Designing a nanobody against an EH domain-containing protein

A tryptophan is the most distinctive residue of the site considered here, on an EH domain-containing protein from a bony vertebrate. Its indole ring offers both a broad nonpolar face and an NH group able to donate a hydrogen bond. The binder is a nanobody, a single antibody domain with three variable loops, CDR1, CDR2 and CDR3. All interfaces here are generated by a model, and the effects on binding are predicted by scoring them, not measured.

Target sequence: PLCVILFVFVQLSNGNAAYEHYYRQLDPANTGKISAGDAAQFLKKSGLSDSTLGKIWDLADSDRKGYLDKRGFFIALRLVASAQGGNDISRNSLNKNVPAPKFVSVKL

Starting nanobody: QLQLVESGGGLVQAGGSMRLSCAASGTLGGFVMGWHRQAPGKQRELVAKILGGNTDYDDSVKGRFTISRDNTKNTVYLQMNSLKVEDTAVYYCAAQHIFHLGKEYWGQGTQVTVSS

The two are predicted to dock like this:
């Protein structure tokens, strides 16, 4: 189980440590849940439109929980990076060259 | 810009059931969807809300009402069971995007009348 969990996160982040750093900032108590409000406030710093962020949210919270767990947050980060690179938001896809997303005034 | 249209209201006997629908003109991703109601001479009150699959209900309807959504049809539902005369009201569908909390969208309402 731990090996499977780590593999999923490495695949989503392409091994980029920024994903883990962003997660720790939003869930410092390691509860496993990021509220919709906290996620929205953070993701708006991407500079993406509310429409684009809404599409990202739907894909990231695919189980319809109304919050993001760590896997959902990593999916959101990857989709933000893809959208910042000019790609349409659709189904999840693994792009081997997806960089870390950029957020205004968020320190790594 | 988001348009909401309620349907499904009408007359029903106490103890009966009714399902309200709210059709949206666009995708519901990132929206908190809700049902509110306003009885004659009373203030509008929140009945139920949903974000994704996370639901919340007013105490007066818990166990009797269920909010749900179908993202493929851009539609939100309110299943109302064990209806009481005090449930008589105009029911409104409302939407608020989590990325723009200061903007609310409202439908025109649908009348629900519960007769004894």
């Amino acid at each position: 189980p731990l090996c499977v969990i780590l593999f999923v996160f490495v695949q989503l982040s392409n091994g980029n440590a920024a994903y883990e750093h962003y997660y720790r900032q939003l869930d410092p108590a390691n509860t496993g849940k990021i509220s919709a409000g906290d996620a929205a406030q953070f993701l708006k710093k991407s500079g993406l439109s509310d429409s684009t962020l809404g599409k990202i949210w739907d894909l990231a919270d695919s189980d319809r929980k109304g919050y993001l767990d760590k896997r959902g947050f990593f999916i959101a980060l990857r989709l933000v990076a893809s959208a910042q690179g000019g790609n349409d938001i659709s189904r999840n896809s693994l792009n081997k060259n997806v960089p870390a997303p950029k957020f205004v005034s968020v320190k790594l | 810009q988001l348009q909401l249209v309620e349907s499904g209201g009408g007359l029903v006997q106490a103890g009966g059931s009714m399902r309200l629908s709210c059709a949206a003109s666009g995708t519901l991703g990132g929206f908190v969807m809700g049902w509110h109601r306003q009885a004659p001479g009373k203030q509008r009150e929140l009945v139920a809300k949903i974000l994704g699959g996370n639901t919340d209900y007013d105490d007066s309807v818990k166990g009797r009402f269920t909010i749900s959504r179908d993202n493929t049809k851009n539609t939100v539902y309110l299943q109302m069971n064990s209806l009481k005369v005090e449930d008589t009201a105009v029911y409104y569908c409302a939407a608020q995007h989590i990325f723009h909390l200061g903007k609310e969208y409202w439908g025109q309402g649908t009348q629900v009348t519960v007769s004894s």

Residues are numbered sequentially along each chain, not by an antibody scheme. The target's tryptophan is Trp57, which lies in the helical part of the site with Ala36, Ala40, Leu43, Lys44, Asp50, Leu53, Gly54 and Asp58. A neighbouring loop supplies Arg64, Lys65, Gly66 and Tyr67.

Every mutation is in the nanobody. Each mutant is made from, and compared with, the parent sequence, meaning the best design up to that point. The first parent is the starting nanobody, which cannot be placed on the target with confidence.

Mutant 1. Gly29Lys in CDR1 and Leu51Glu in CDR2 make predicted binding weaker. A positive side chain appears where there was none, and a negative one replaces a hydrocarbon. Charged groups are costly to bury unless they find partners, but neither parent nor mutant has a reliable pose, so no contact can be blamed.

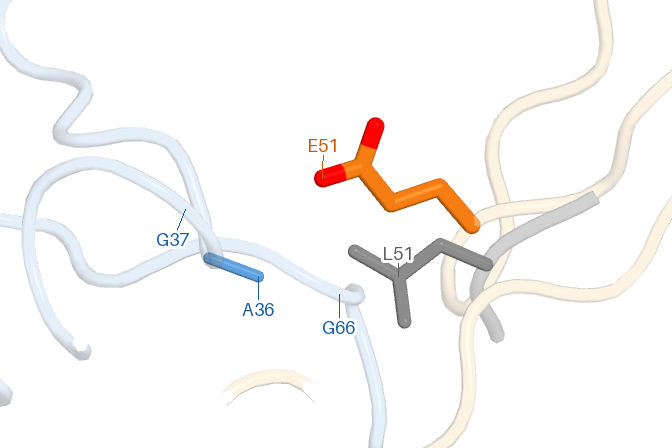
Leu51Glu near target Ala36, Gly37 and Gly66, with the parent laid onto the mutant's pose; in the close-ups the old side chain is gray, the new one orange and the target's residues blue. Each close-up shows one of several predicted models, with close polar atoms joined by dashes; a bond that most other predictions lack is treated as absent in the text.

Mutant 2. Gly29Asp with Leu51Ser is inferior by the score. Position 29 now takes a negative charge, while position 51 becomes small and polar. The placement remains uncertain, and we learn only that neither sign of charge at 29 helps when Leu51 is lost at the same time.

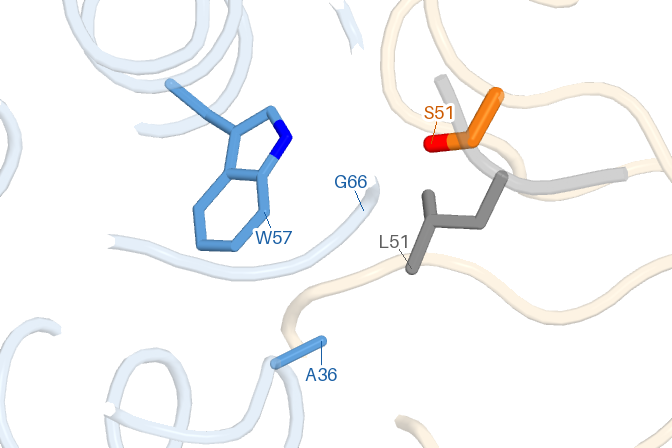
Leu51Ser with target Ala36, Trp57 and Gly66.

Mutant 3. With Gly52His in CDR2 and Ile98Val in CDR3, predicted binding is weaker. Valine is just one carbon shorter than isoleucine, whereas histidine adds a whole ring and restricts a backbone that glycine leaves flexible. The CDR2 mutation is the larger chemical change, though there are no trustworthy contacts to tie it to the result.

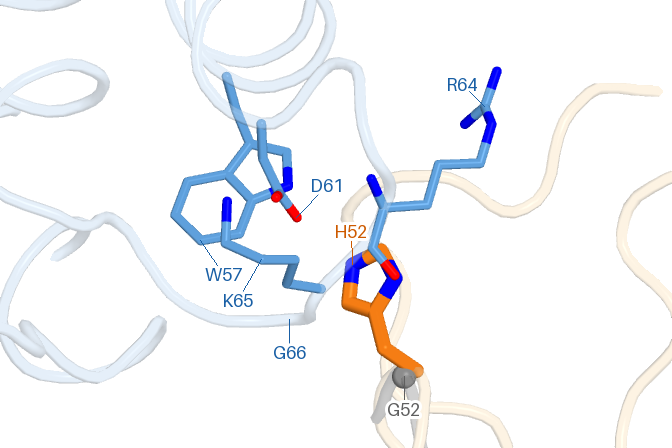
Gly52His beside target Trp57, Asp61, Arg64, Lys65 and Gly66, with the parent laid onto the mutant's pose.

Mutant 4. Gly52Trp and Ile98Tyr give a mutant that is inferior to the parent sequence by the score. Large aromatic side chains can bury a great deal of surface, provided the target has room for them. Adding one to each of these two loops does not settle the nanobody into a dependable position.

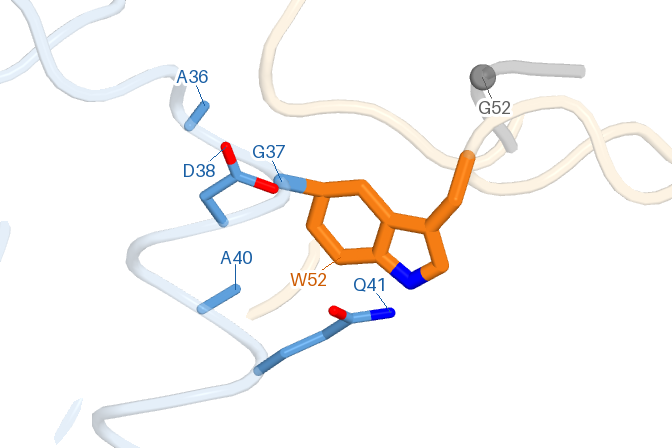
Gly52Trp near target Ala36, Gly37, Asp38, Ala40 and Gln41, with the parent superimposed on the mutant's pose.

Mutant 5. Gly29Leu in CDR1, paired with Phe99Glu in CDR3, weakens predicted binding. One loop gains a nonpolar side chain while the other trades an aromatic ring for a carboxylate, which prefers to stay in water. The modelled complex is too uncertain to show which change matters.

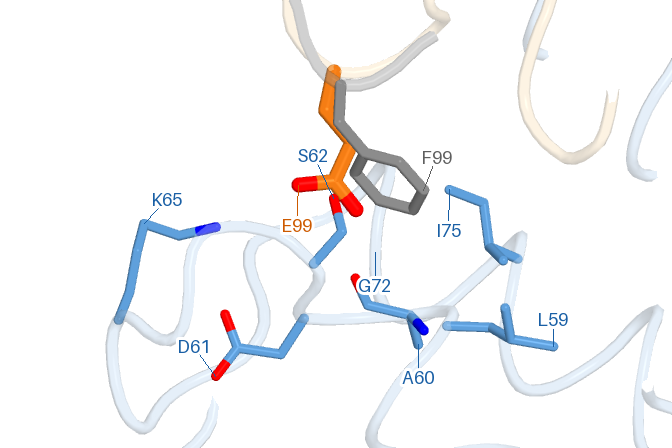
Phe99Glu among target residues including Leu59, Asp61, Ser62, Lys65 and Ile75, with the parent laid onto the mutant's pose.

Mutant 6. Gly29Leu with Leu51Ile is inferior by the score. Isoleucine keeps leucine's size and nonpolar character but moves the branch next to the backbone. Again the pose is unreliable and offers no explanation. Gly29Leu is shared with the previous mutant, which makes it a suspect without isolating it.

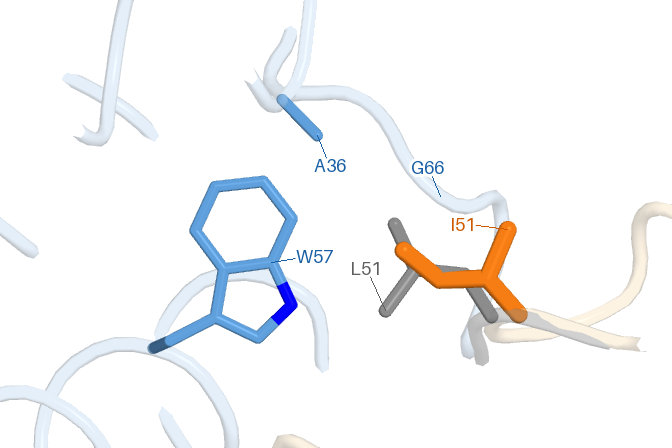
Leu51Ile with target Ala36, Trp57 and Gly66.

Mutant 7. His97Arg and Ile98Val, both in CDR3, leave predicted binding about the same, and the starting nanobody remains the parent sequence. A longer, positive side chain beside a slightly shorter nonpolar one brings no clear docking geometry. Since Ile98Val is tolerated in this pairing, Gly52His looks the likelier cause of the loss in mutant 3.

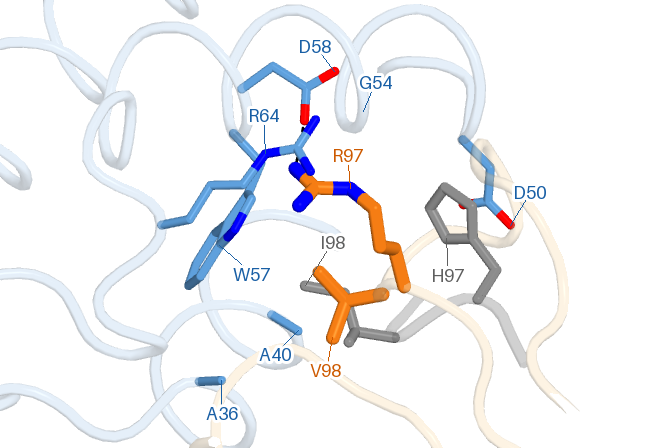
His97Arg and Ile98Val with target Ala36, Ala40, Asp50, Gly54, Trp57, Asp58 and Arg64.

Mutant 8. With Gly30Ser in CDR1 and Asn54Val in CDR2, predicted binding is far stronger. There is now a credible pose, in which the binder's Ser30 rests against target Trp57 and its Val54 against target Gly66. Glycine leaves the target's backbone open to close approach, which plausibly suits a compact nonpolar valine, while serine may steady CDR1 without crowding the indole. The credit cannot be divided between them. In this pose the binder's Ile98 also meets Trp57, its Leu51 meets Gly66, and its Phe99 occupies a pocket formed by the target's helices. Both mutations enter the parent sequence.

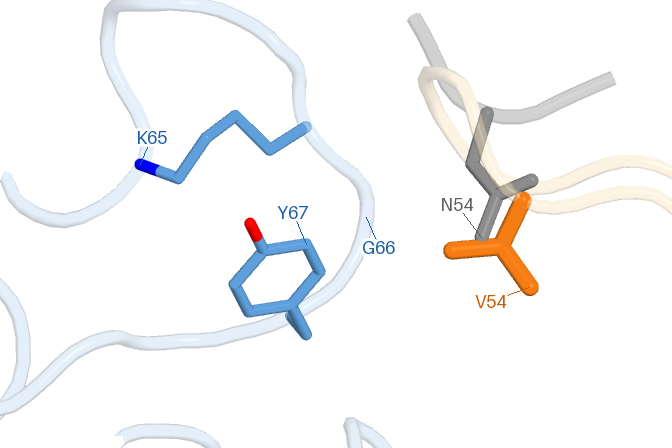
Asn54Val beside target Lys65, Gly66 and Tyr67.

Mutant 9. Gly29Pro with Ile98Arg is far inferior to the new parent by the score. In the parent, Gly29 grazes target Trp57, Asp58 and Arg64, and Ile98 lies against Trp57. The mutant can no longer be placed reliably. Proline constrains the backbone and removes its NH, and arginine puts a long, charged group at a nonpolar contact, so either could disturb the fit around the tryptophan.

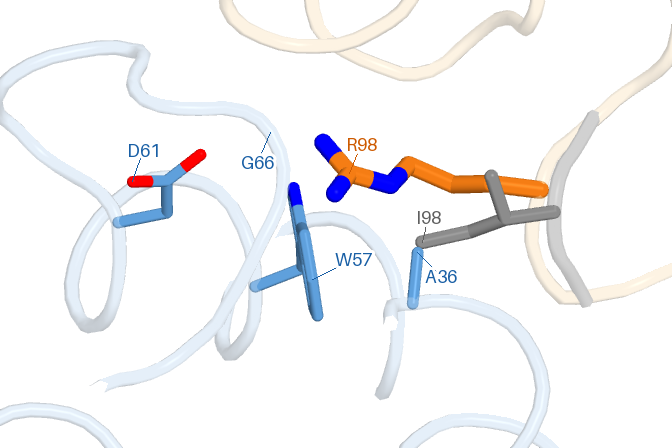
Ile98Arg near target Ala36, Trp57, Asp61 and Gly66, with the mutant laid onto the parent's pose.

Mutant 10. Ser30Tyr and Phe99Pro make predicted binding far weaker. The parent's Phe99 nestles among target Ala40, Leu43, Lys44, Asp50, Leu53, Gly54 and Trp57, and makes a backbone hydrogen bond to Lys44. Proline lacks the reach to fill this largely nonpolar pocket, and tyrosine may be too large for serine's place beside Trp57. Both ideas are inferred from the parent, because the mutant has no dependable pose.

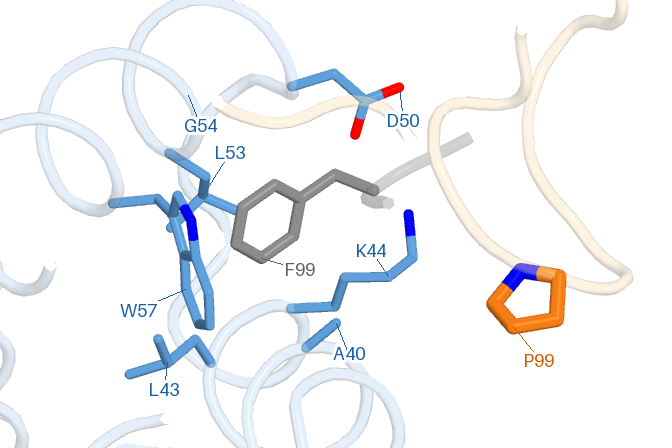
Phe99Pro among target Ala40, Leu43, Lys44, Asp50, Leu53, Gly54 and Trp57, with the mutant laid onto the parent's pose.

Mutant 11. For Leu51Ser with Phe99Leu, predicted binding is far weaker than the parent's. The mutations replace the leucine that covers target Gly66 and the ring that fills the pocket, and the placement becomes uncertain. Leucine at 99 is still hydrophobic, but it is smaller and has no flat face to offer Trp57. Shape may therefore matter in the pocket, although the loss at position 51 could also account for the result.

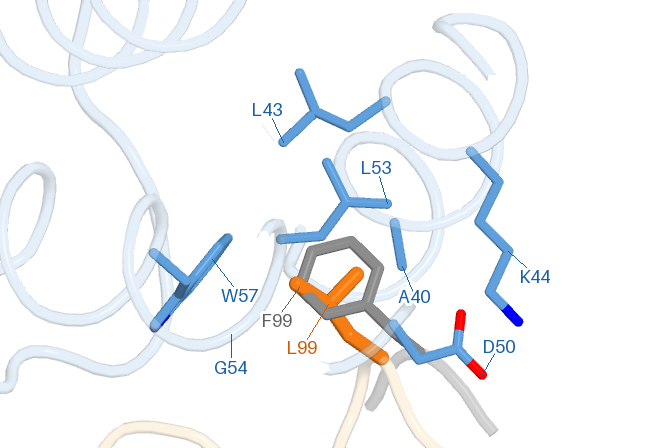
Phe99Leu with target Ala40, Leu43, Lys44, Asp50, Leu53, Gly54 and Trp57.

Mutant 12. Ser30Arg combined with Gly52Thr is far inferior by the score. In the parent, Ser30 touches target Trp57 and Gly52 skims the target loop from Arg64 to Gly66; no convincing arrangement survives in the mutant. Arginine, like tyrosine before it, may be too bulky at 30. Branched threonine may also keep CDR2 from the shape that lets it approach the loop.

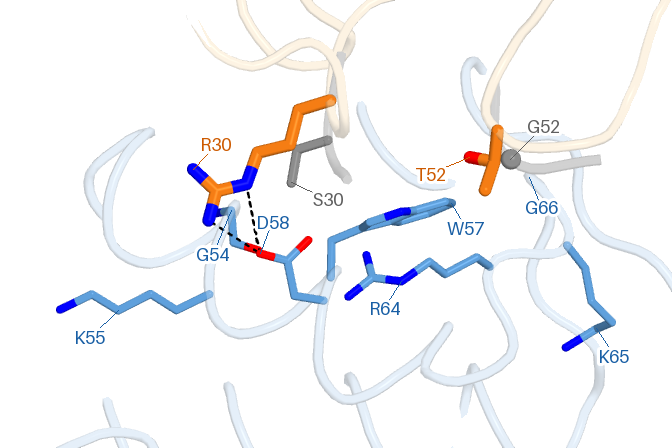
Ser30Arg and Gly52Thr with target Gly54, Lys55, Trp57, Asp58, Arg64, Lys65 and Gly66.

Mutant 13. Gly52Trp and Phe99Met weaken predicted binding. Here the nanobody adopts a different pose. Its Trp52 lies against target Gln11, Leu12, Arg78, Leu94 and Asn95, with a hydrogen bond to Asn95, in place of glycine's light contact with the loop. Its Met99 is out of the pocket, meeting target Leu59, Arg91 and Leu94 and making backbone hydrogen bonds to Ser62 and Arg71. A residue can thus gain contacts while the design as a whole loses ground, presumably because the new interface does not make up for the old one.

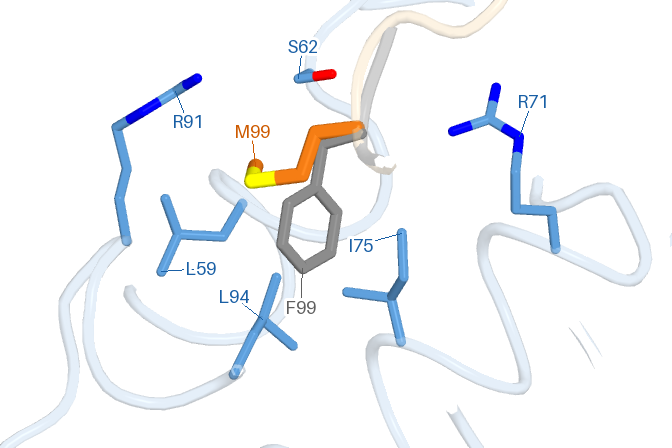
Phe99Met near target Leu59, Ser62, Arg71, Ile75, Arg91 and Leu94, with the parent laid onto the mutant's pose.

Mutant 14. His100Asn and Lys103Arg, both in CDR3, make predicted binding stronger. The parent's His100 forms a hydrogen bond with target Asp50, whereas Asn100 only brushes that residue. At 103 the positive charge is conserved, and neither side chain has a consistent partner on the target. The contacts do not explain the gain, but they show that a design can improve while giving up a hydrogen bond. Both mutations are carried forward.

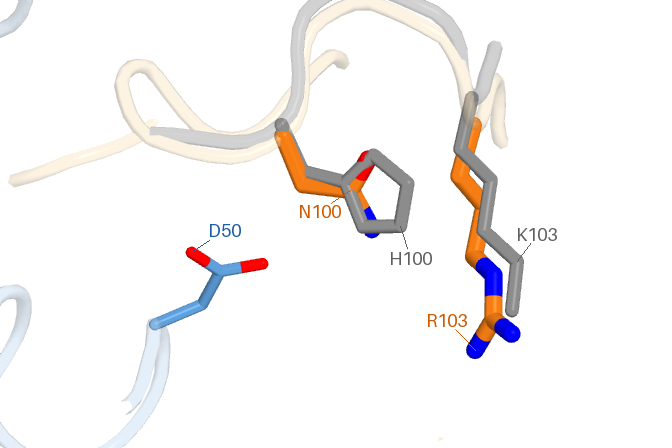
His100Asn and Lys103Arg with target Asp50.

Mutant 15. Thr55Ile in CDR2 with Glu104Val in CDR3 is superior by the score. Neither position is in steady contact with the target, before or after. The new contacts appear elsewhere: the binder's His97 now leans on target Asp50, and its Ile98 reaches target Ala40. The branched nonpolar side chains may act indirectly by adjusting how the loops sit, and removing a negative charge might ease CDR3's approach to Asp50. Neither mutation is tested alone, and both join the parent sequence.

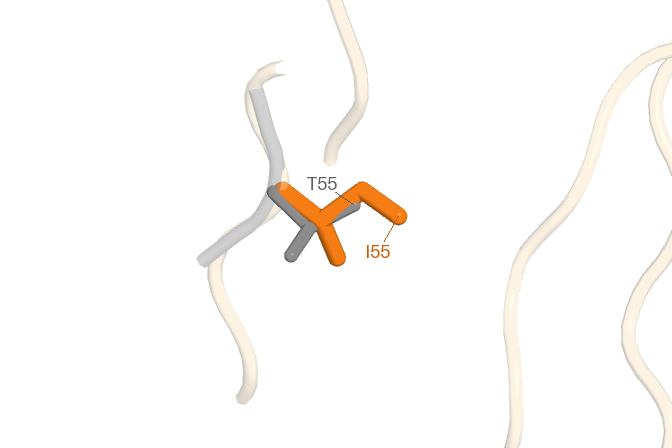
Thr55Ile, with no target residue close enough to be drawn.

Mutant 16. After Gly53Trp in CDR2 and Phe99His in CDR3, predicted binding is far weaker. The parent's Gly53 makes backbone-to-backbone hydrogen bonds with target Arg64 and Lys65, a close approach that tryptophan could easily disrupt. Histidine keeps a ring at 99, but a smaller and more polar one, probably less suited to target Leu43, Leu53 and Trp57. The mutant's own pose is too doubtful to separate these effects.

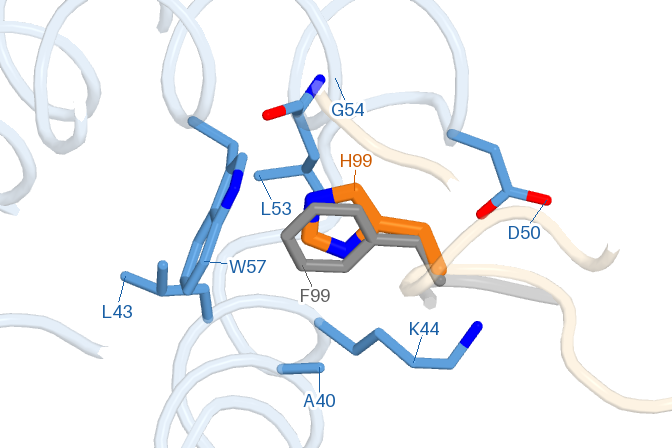
Phe99His among target Ala40, Leu43, Lys44, Asp50, Leu53, Gly54 and Trp57, with the mutant superimposed on the parent's pose.

Mutant 17. Gly29Tyr with Gly52Tyr is far inferior to the parent sequence by the score. In this parent, Gly29 makes a backbone hydrogen bond to target Trp57, and Gly52 lightly touches Arg64, Lys65 and Gly66. With tyrosines in both places, the nanobody has no well-defined position. A glycine with little contact can look like room to grow, yet its small size or backbone freedom may be what allows the neighbouring residues to fit.

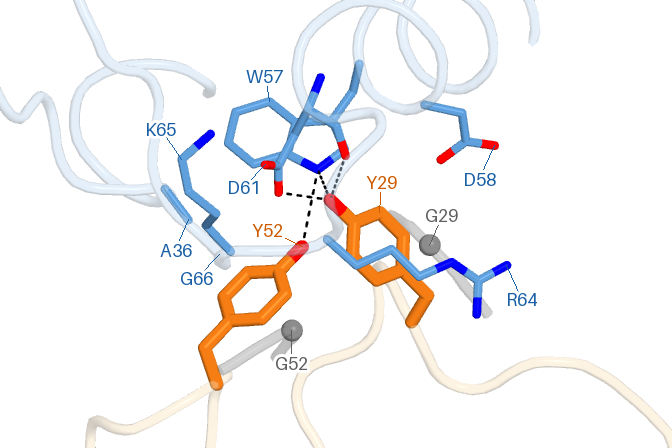
Gly29Tyr and Gly52Tyr with target Ala36, Trp57, Asp58, Asp61, Arg64, Lys65 and Gly66.

The best design overall is mutant 15, which carries Gly30Ser, Asn54Val, Thr55Ile, His100Asn, Lys103Arg and Glu104Val. Its predicted binding is far stronger than that of the starting nanobody, and its interface is modelled with confidence.

Final nanobody: QLQLVESGGGLVQAGGSMRLSCAASGTLGSFVMGWHRQAPGKQRELVAKILGGVIDYDDSVKGRFTISRDNTKNTVYLQMNSLKVEDTAVYYCAAQHIFNLGRVYWGQGTQVTVSS

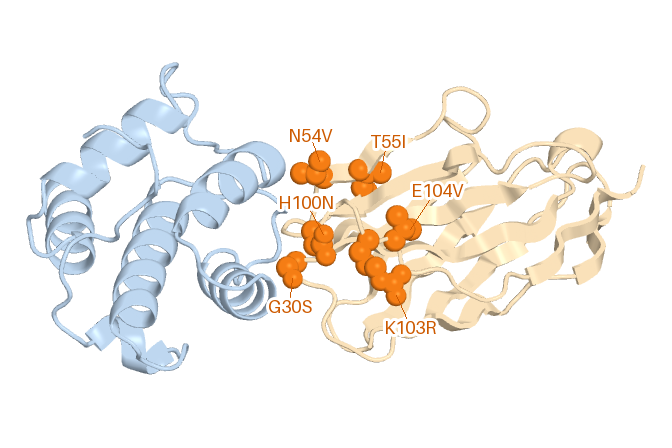
The whole final complex, with the target in pale blue, the binder in pale orange and the side chains that differ from the start as orange spheres.

For this target, the predictions favor a binder that surrounds Trp57 and fills the pocket beside it. In CDR3, Phe99 supplies a nonpolar aromatic ring for the pocket and a backbone hydrogen bond to target Lys44. Nonpolar Ile98 spans target Ala40 and Trp57, and His97 rests on Asp50. In CDR1, the small residues Gly29 and Ser30 sit next to the tryptophan. In CDR2, Leu51 and Val54 lay aliphatic side chains against target Gly66, while Gly52 and Gly53 bring the backbone close to Arg64 and Lys65. Around this core, the predictions favor Asn100 with Arg103, and Ile55 with Val104, each as a pair and probably for indirect reasons.

The predictions argue against replacing the binder's Phe99 or Leu51, even with other hydrophobic residues, and against adding side chains at its glycines 29, 52 and 53. They also disfavor tyrosine or arginine at positions 30 and 98. Each warning rests on double mutants, so it is firmest where many different substitutions agree, as at 29, 52 and 99. The favored pattern is a phenyl ring in the pocket, compact nonpolar side chains at the neighbouring contacts, and small residues where the binder's backbone runs close to the target.